# Mutating an antibody Fv against a Methylobacterium DUF6894 protein

Our target is the DUF6894 domain-containing protein from Methylobacterium: MSCYYFHFQVGSRLIRDTRGVELAEPGEIINCSEHIAVLLRRRACREPEWKEAIIHVEDKERRFSLFLPIARFAGAIPRLQA

Our starting antibody Fv, numbered sequentially along each chain, is: VH: QVQLLQSGAELVRPGASVTLSCKASGYDFTGVFTHWVKQTPVRGLDWIGAFLAGKDAMASNQKVKGRAILTADKSSSTAYMELRSLTSEDSAVYYCTRPGKGQAFYVWGTGTTVTVSS VL: DVLMTQTPLSLPVSLGGQASISCRSSQSLLTSSGNTYLEWYLQKPGQSPKLLIYKVSNRESGVPDRFSGSGSGTDFTLKISRVETEDLGVYYCFQSSSFPFTFGGGTKLEIK

Predicted structure:
């Protein structure tokens, strides 16, 4: 189990995730991000500055980063690895 | 036939930039991450990061961040890695590779040798 | 980072002999979902790495059955029976159970 933080970059603002999510393996990062992106796309319908929002995922030790723009979130994201 | 064909060897000066290419064929390039791996005689193999052209998603190893910029061109099915502010430590063979159903690095590119010299 | 330690660094063998390569990880590669993402690669001189074994013990298509992988947790082994000249090169273990993904330092298989 590893803790991953899902931050949101909205324009020049960074909305930090201080709680984090415990995930069983690296592939779950993609599934979790996909779920969050669906929620953020609904918010973008009401708040246009969110249309170009970016999900920034990092681990606790900040050894890894994943950047996911929500504007391109249509359909499933493939696994980063097996 | 899944193939990854990489650009030819590069000889560059310290402080310059270089862009390496990786042409994919035989699969849906936009639906699969393209990974990059660095190889040196001293350190062996190091994972750099990965890019998903269909979503503009970028994963990176923070130990090498800021020196490598991963991009892609969907229309040509080509992945790119730009190395900026080159030093002698960037002299290496760089591979692109893609995952399979249960394999992290199912198919490897041909490799590009980068030599940084004064 | 998960440290992957391979032994030996160099492994001389006779043609037709057996080889055994060890890979140890600094933490368990068993994920909470029950998967162990441990792979073995061979890089022959002048070539790109080639996948041999994935998920500890599964041979990739086209890999001869004289290659076998085993192990669990932190300890893994690649065995090669009836070594042939085509088997010579550098063997790497690799983990993708935890970010960032990491390789072992390599084991060079060479003729005595």

Every structure and binding change here is a computational prediction, not an observation.

## Heavy-chain D56A and light-chain T31D

Computationally, the binder carrying heavy-chain D56A and light-chain T31D binds far less favorably than the start. No reliable complex emerges, so we reason from the old contacts. Alanine cannot keep the salt bridge from heavy-chain D56 to target R72, and the new aspartate puts a negative charge where threonine hydrogen-bonds to target E25. Either could be responsible. The starting design remains the parent, the best design so far, on which each step builds.

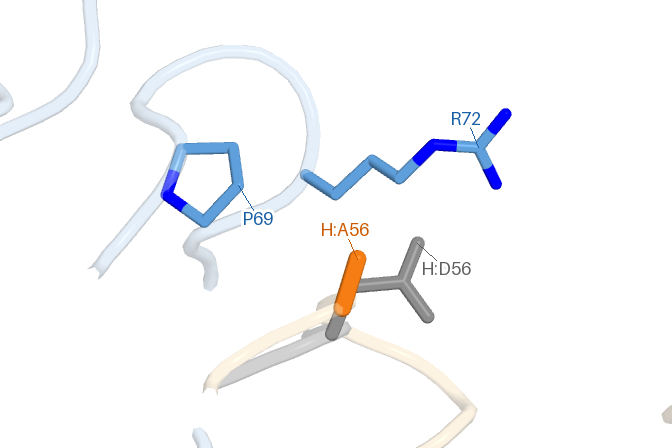
Heavy-chain D56A is shown with the old side chain in gray, the new one in orange, and target P69 and R72 in blue. Here and below, any dashes link polar atoms that lie close in one sampled model; the description keeps to bonds found in a majority of the models.

## Light-chain P100Q and F101M

If the binder takes on light-chain P100Q and F101M, its engagement with the target is predicted to be impaired. Where proline only grazes target R63, glutamine rests against it and hydrogen-bonds to its backbone. Methionine, meanwhile, gives up most of the phenylalanine's contact with target Q81. The new hydrogen bond evidently isn't enough, perhaps because the loop loses proline's rigidity. We keep the parent.

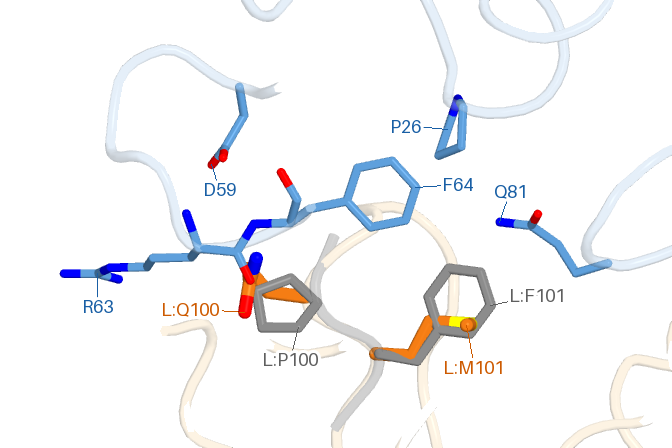
Light-chain P100Q and F101M appear with target P26, R63, F64 and Q81.

## Heavy-chain L52W and light-chain T31Y

Placing heavy-chain L52W and light-chain T31Y in the binding region strongly disfavors predicted binding. In the parent, the leucine lies against target P78 and the threonine hydrogen-bonds to target E25. Both become large aromatics, so crowding is plausible, but without a dependable structure we can't locate it. Neither mutation goes forward.

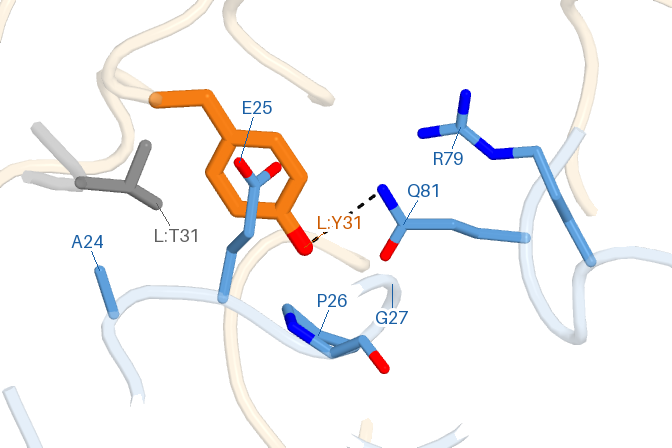
Light-chain T31Y is drawn with target A24, E25, P26 and R79.

## Heavy-chain F33I and light-chain S96L

Next is the binder carrying heavy-chain F33I and light-chain S96L, which underperforms the parent by a wide margin in predicted binding. The parent's phenylalanine meets target R79 and L80, and its serine sits against target Q81. The mutant cannot be placed with confidence. Losing a flat ring while adding bulk nearby may spoil the fit around the target's C-terminal tail, and we drop both mutations.

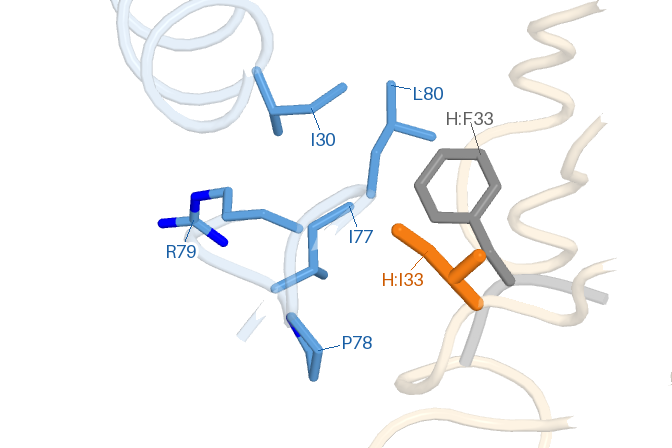
Heavy-chain F33I appears with target I30, P78, R79 and L80.

## Light-chain S32A and S97Y

If light-chain S32A and S97Y are introduced, binding is expected to weaken. The alanine loses serine's contact with target A24 and only brushes E25. The tyrosine, for all its size, just skims target A24 and P26. Elsewhere, heavy-chain H35 loses its packing against target L80. We seem to give up contact for little return, so the parent stands.

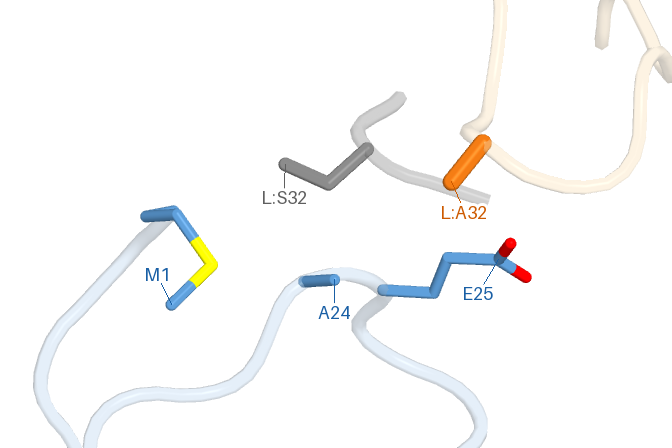
Light-chain S32A is shown with target M1, A24 and E25.

## Light-chain F99Y and P100A

In the calculation, the binder with light-chain F99Y and P100A binds less favorably than the parent. Tyrosine covers the same hydrophobic patch as phenylalanine, made of target P26, I29, F64 and L80. Alanine, like proline, hardly reaches target R63. The contacts don't explain this result, and we discard the pair.

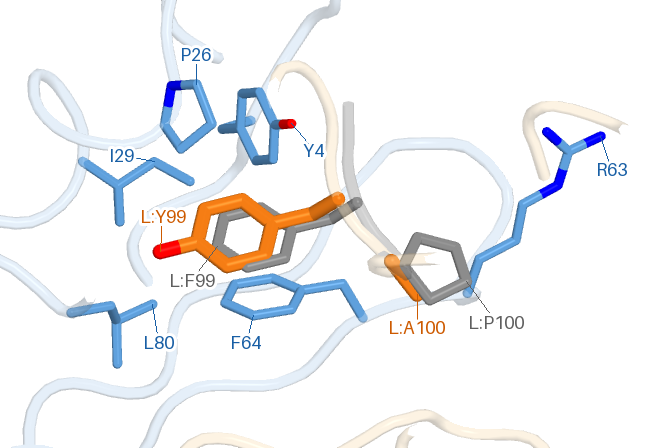
Light-chain F99Y and P100A appear with target P26, I29, R63, F64 and L80.

## Heavy-chain M58P and light-chain S96G

With heavy-chain M58P and light-chain S96G, modelled engagement is severely impaired, and no trustworthy pose is found. In the parent, the methionine leans on target F67 and shares a backbone hydrogen bond with it. Proline has no amide hydrogen and restricts the backbone, so it could disrupt that pairing. Glycine also removes the side chain next to target Q81, and this step cannot separate the effects. The parent stays.

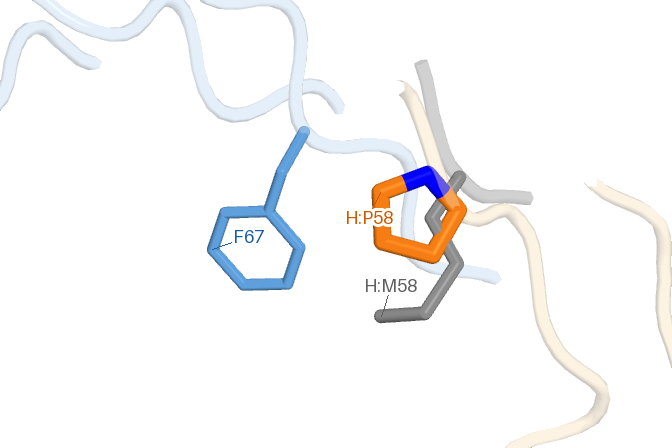
Heavy-chain M58P is drawn with target F67.

## Heavy-chain A57M and light-chain S32F

Together, heavy-chain A57M and light-chain S32F are predicted to disfavor binding. Yet methionine keeps alanine's contact with target L68 and reaches I30 and L66, while phenylalanine keeps target A24 and adds M1. Even a close approach of like charges, heavy-chain K74 and target R72, disappears. These contacts don't account for the loss, a reminder that touching more surface need not help. We keep neither mutation.

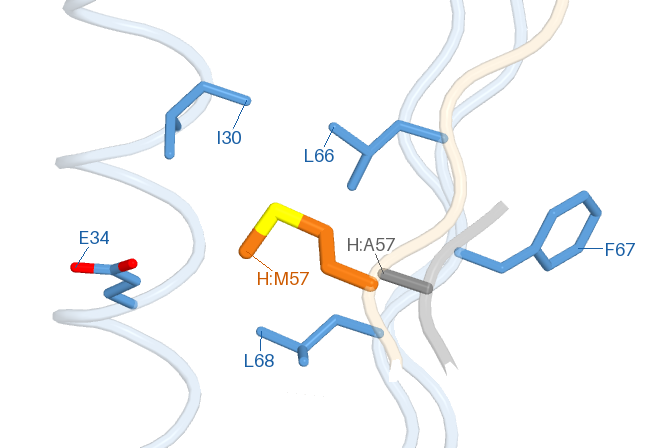
Heavy-chain A57M appears with target I30, E34, L66, F67 and L68.

## Heavy-chain H35Y and light-chain Y37F

Now take the binder carrying heavy-chain H35Y and light-chain Y37F, which falls short of the parent in computed binding. The histidine rests on target L80 and hydrogen-bonds to its backbone, whereas its replacement finds no lasting contact. On the light chain, removing the hydroxyl removes hydrogen bonds to target E25 and R79. Light-chain N35 picks up a bond to target E25, but light-chain S96 and F101 slip off target Q81. The losses probably dominate, and the parent is unchanged.

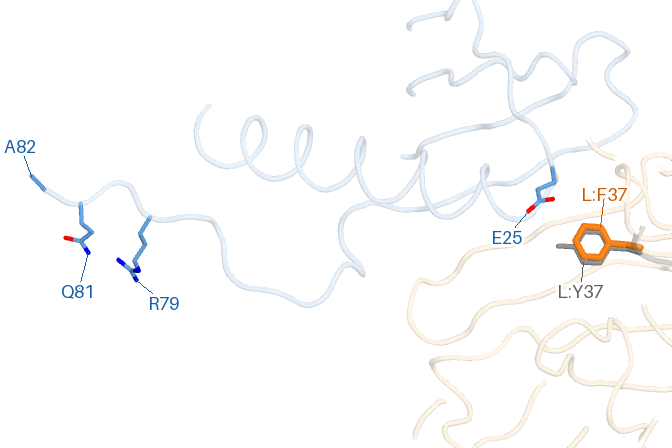
Light-chain Y37F is shown with target E25, R79, Q81 and A82.

## Heavy-chain V32N and light-chain P100G

Introduce heavy-chain V32N and light-chain P100G, and predicted binding weakens. Asparagine, like valine, only skims target P78. Glycine loses proline's faint contact with target R63, and light-chain S96 and F101 again lose their packing against target Q81. A more flexible CDR-L3 could explain this, though the mutations aren't tested apart. We stay with the parent.

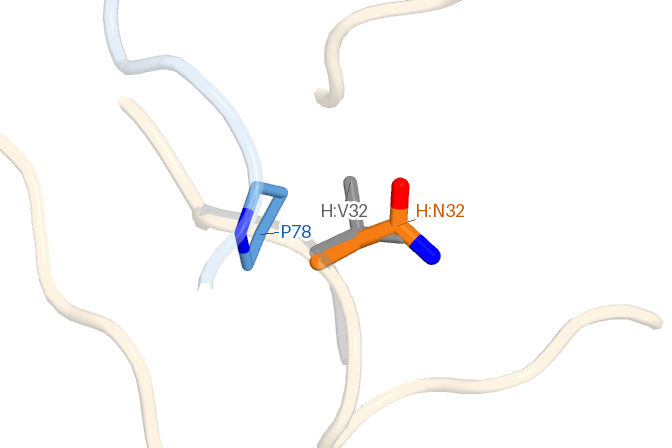
Heavy-chain V32N is drawn with target P78.

## Heavy-chain H35G and M58Y

As modelled, the binder carrying heavy-chain H35G and M58Y binds unfavorably compared with the parent. Glycine gives up histidine's hydrogen bond and packing with target L80. Tyrosine keeps the backbone bond to target F67 but lacks methionine's packing there. Both histidine replacements we have seen lose this hold on the target's tail, which suggests that it matters. This pair is set aside.

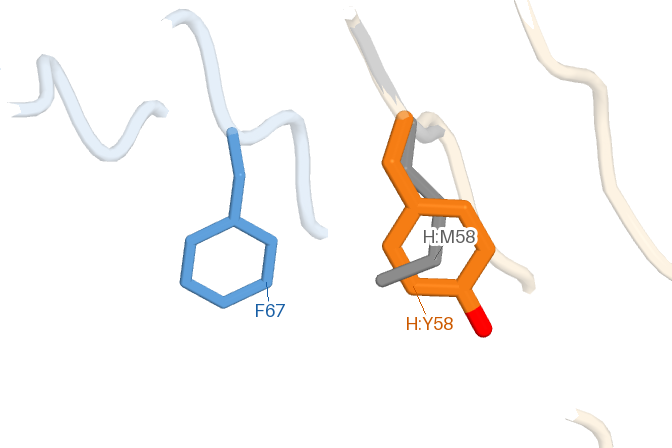
Heavy-chain M58Y appears with target F67.

## Heavy-chain K55A and light-chain S32R

If the binder takes on heavy-chain K55A and light-chain S32R, its engagement is predicted to be enhanced. Alanine surrenders lysine's hydrogen bond to the backbone of target A74 and its contact with I77. Arginine stays against target A24, adds a backbone-to-backbone hydrogen bond with it, and reaches target M1.

The surroundings adjust too. Heavy-chain F33 gains target I30, heavy-chain D56 gains target P69, and light-chain N35 bonds to target E25 in place of light-chain S33. Heavy-chain M58 loses its packing with target F67, and light-chain Y37 its bond to target R79. A better seat for CDR-L1 may outweigh the losses, but the credit belongs to the pair, and this design becomes the parent.

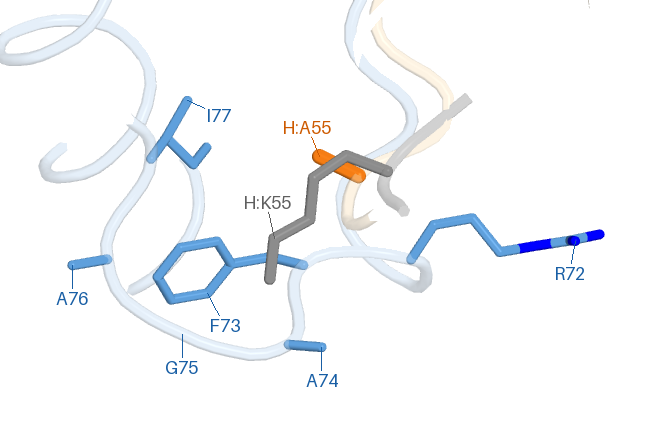
Heavy-chain K55A is shown with target R72 through I77.

## Heavy-chain F33M and light-chain S96F

Within the binding region, heavy-chain F33M and light-chain S96F strongly disfavor computed binding. The parent's heavy-chain ring spans target I30, P78, R79 and L80, while methionine retains only L80. The new light-chain phenylalanine presses on target Q81, but the hydrogen bond from the binder's backbone is gone. Light-chain T31 and N35 also lose their bonds to target E25. Once more, removing the ring and enlarging the serine come together, so either may be at fault. We keep the parent.

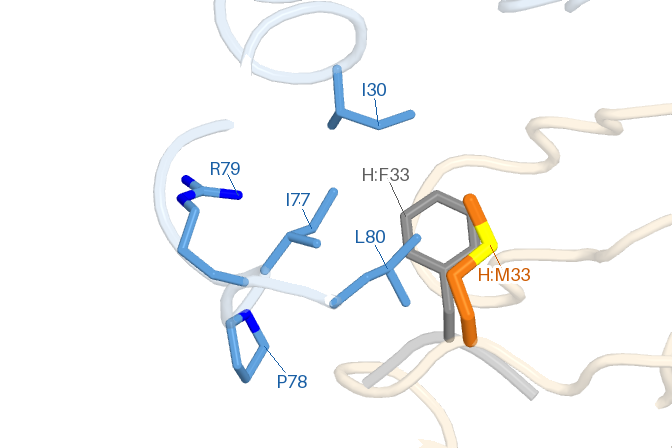
Heavy-chain F33M appears with target I30 and I77 through L80.

## Heavy-chain M58N and light-chain S96G

If heavy-chain M58N and light-chain S96G are introduced, binding is expected to improve. Asparagine preserves the backbone pairing with target F67, and glycine's backbone still bonds to target Q81. Light-chain T31 actually loses its hydrogen bond to target E25, so the contacts leave the gain unexplained.

Recall that this same glycine fares very poorly alongside heavy-chain M58P. That points to the proline as the earlier problem, although the parents differ. Both new mutations join the parent.

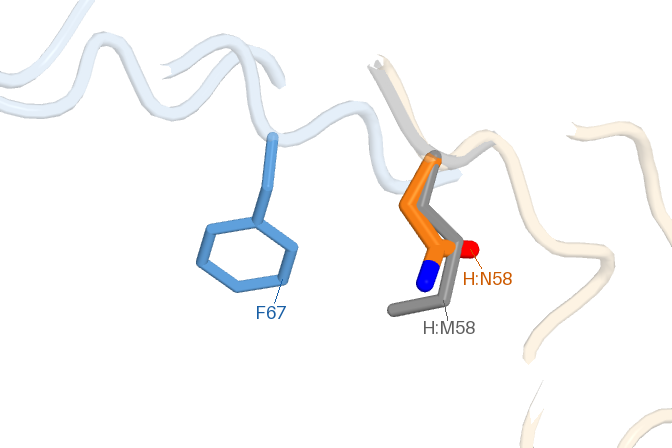
Heavy-chain M58N is drawn with target F67.

## Heavy-chain P99R and light-chain R32F

Here we have the binder carrying heavy-chain P99R and light-chain R32F, which trails far behind the parent in predicted binding. The parent's proline lies lightly against target L80, Q81 and A82. Its light-chain arginine makes a salt bridge with target E22 and a backbone bond with A24. Neither replacement holds a stable contact. The pose shifts, and heavy-chain F33 and H35 lose interactions with target L80. Perhaps a long, charged side chain doesn't fit beside the tail, or CDR-L1 has lost an anchor. Neither mutation is kept.

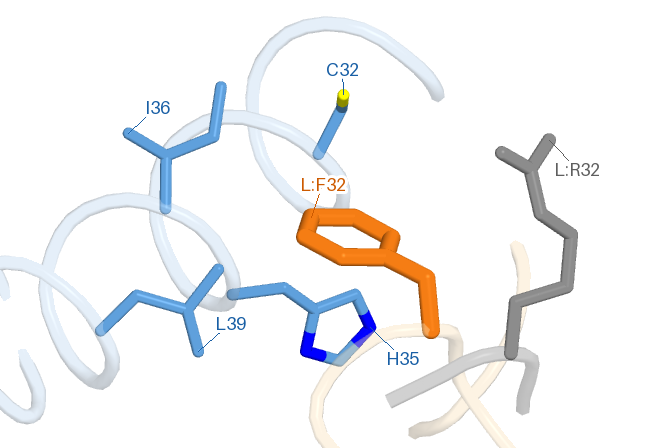
Light-chain R32F is shown with the old binder laid onto the new pose, along with target C32, H35, I36 and L39.

## Heavy-chain G102R and light-chain P100R

Computationally, the binder with heavy-chain G102R and light-chain P100R binds much less favorably than the parent. The parent's glycine shares a backbone hydrogen bond with target A82, and its proline now sits against target R63. Each arginine makes only glancing contact, and heavy-chain F33 loses target I30. Glycine and proline may both support particular loop shapes, and a positive charge near target R63 could add repulsion. The parent stands.

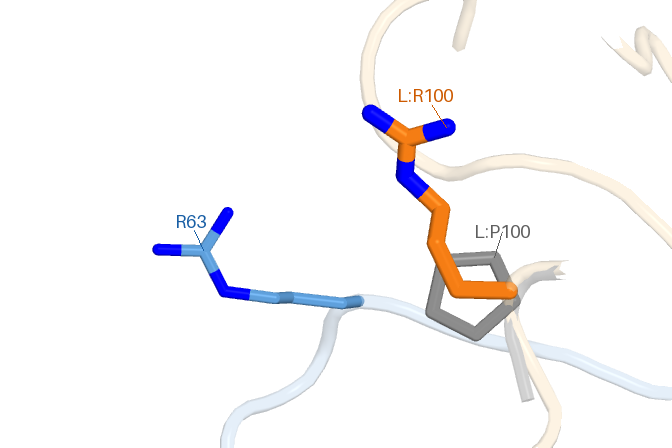
Light-chain P100R appears with target R63.

## Heavy-chain F33W and light-chain S33K

Give the binder heavy-chain F33W and light-chain S33K, and its modelled engagement is enhanced. Tryptophan lets go of target I30 and R79 but keeps L80, lies against P78, and hydrogen-bonds to the P78 backbone, which a phenylalanine ring cannot do. Lysine keeps serine's contact with target E25, adds A24, and forms a salt bridge with E28, a natural match for this acidic stretch. Light-chain T31 also regains its bond to target E25. Either mutation could contribute, and both enter the parent.

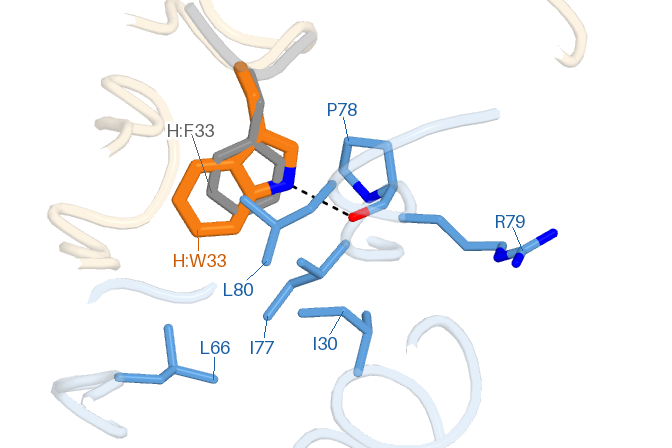
Heavy-chain F33W is shown with target I30, L66 and I77 through L80.

## Light-chain F99H and F101L

Light-chain F99H and F101L have a roughly neutral influence on predicted binding. Histidine keeps target P26, F64 and L80 but loses I29, and leucine retains little of the contact with target Q81. Meanwhile, heavy-chain W33 gains target L66 and heavy-chain W47 gains target L80, which may compensate. With no clear advantage, we retain the parent.

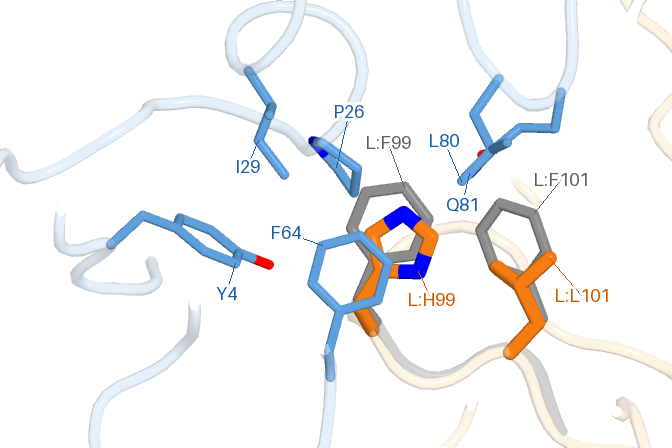
Light-chain F99H and F101L appear with target Y4, P26, I29, F64, L80 and Q81.

## Heavy-chain F33W, K55A and M58N with light-chain S32R, S33K and S96G

These mutations give us the best design overall, with a confidently modelled interface and far better predicted binding than the start.

Its sequence is: VH: QVQLLQSGAELVRPGASVTLSCKASGYDFTGVWTHWVKQTPVRGLDWIGAFLAGADANASNQKVKGRAILTADKSSSTAYMELRSLTSEDSAVYYCTRPGKGQAFYVWGTGTTVTVSS VL: DVLMTQTPLSLPVSLGGQASISCRSSQSLLTRKGNTYLEWYLQKPGQSPKLLIYKVSNRESGVPDRFSGSGSGTDFTLKISRVETEDLGVYYCFQGSSFPFTFGGGTKLEIK

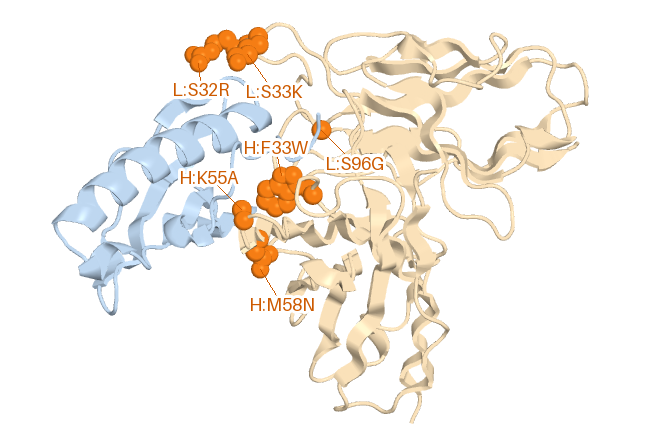
The whole final complex shows the target in pale blue, the binder in pale orange, and the side chains that differ from the start as orange spheres.

So what does this target want? Because the mutations come in pairs, our reading of any single position is an inference.

Around the target's tail, P78 to A82, the predictions favor an aromatic at heavy-chain 33, particularly tryptophan with its hydrogen-bond donor, and histidine at heavy-chain 35. They also favor compact neighbors: glycine or serine at light-chain 96, and the original heavy-chain P99 and G102.

Along target R63 to F67, they favor backbone pairing through heavy-chain 58, 60 and 62, with asparagine suitable at 58. Nearby, heavy-chain D56 supplies a negative partner for target R72.

Facing target E22, E25 and E28, they favor positive side chains at light-chain 32 and 33, supported by hydrogen bonds from light-chain T31, N35 and Y37. The hydrophobic patch around target F64 and L80 takes a ring at light-chain 99, with proline kept beside it at 100.

What the predictions steer us away from is proline at heavy-chain 58, an acidic or bulky residue at light-chain 31, large side chains crowding the target's tail, and the assumption that more contact is always better.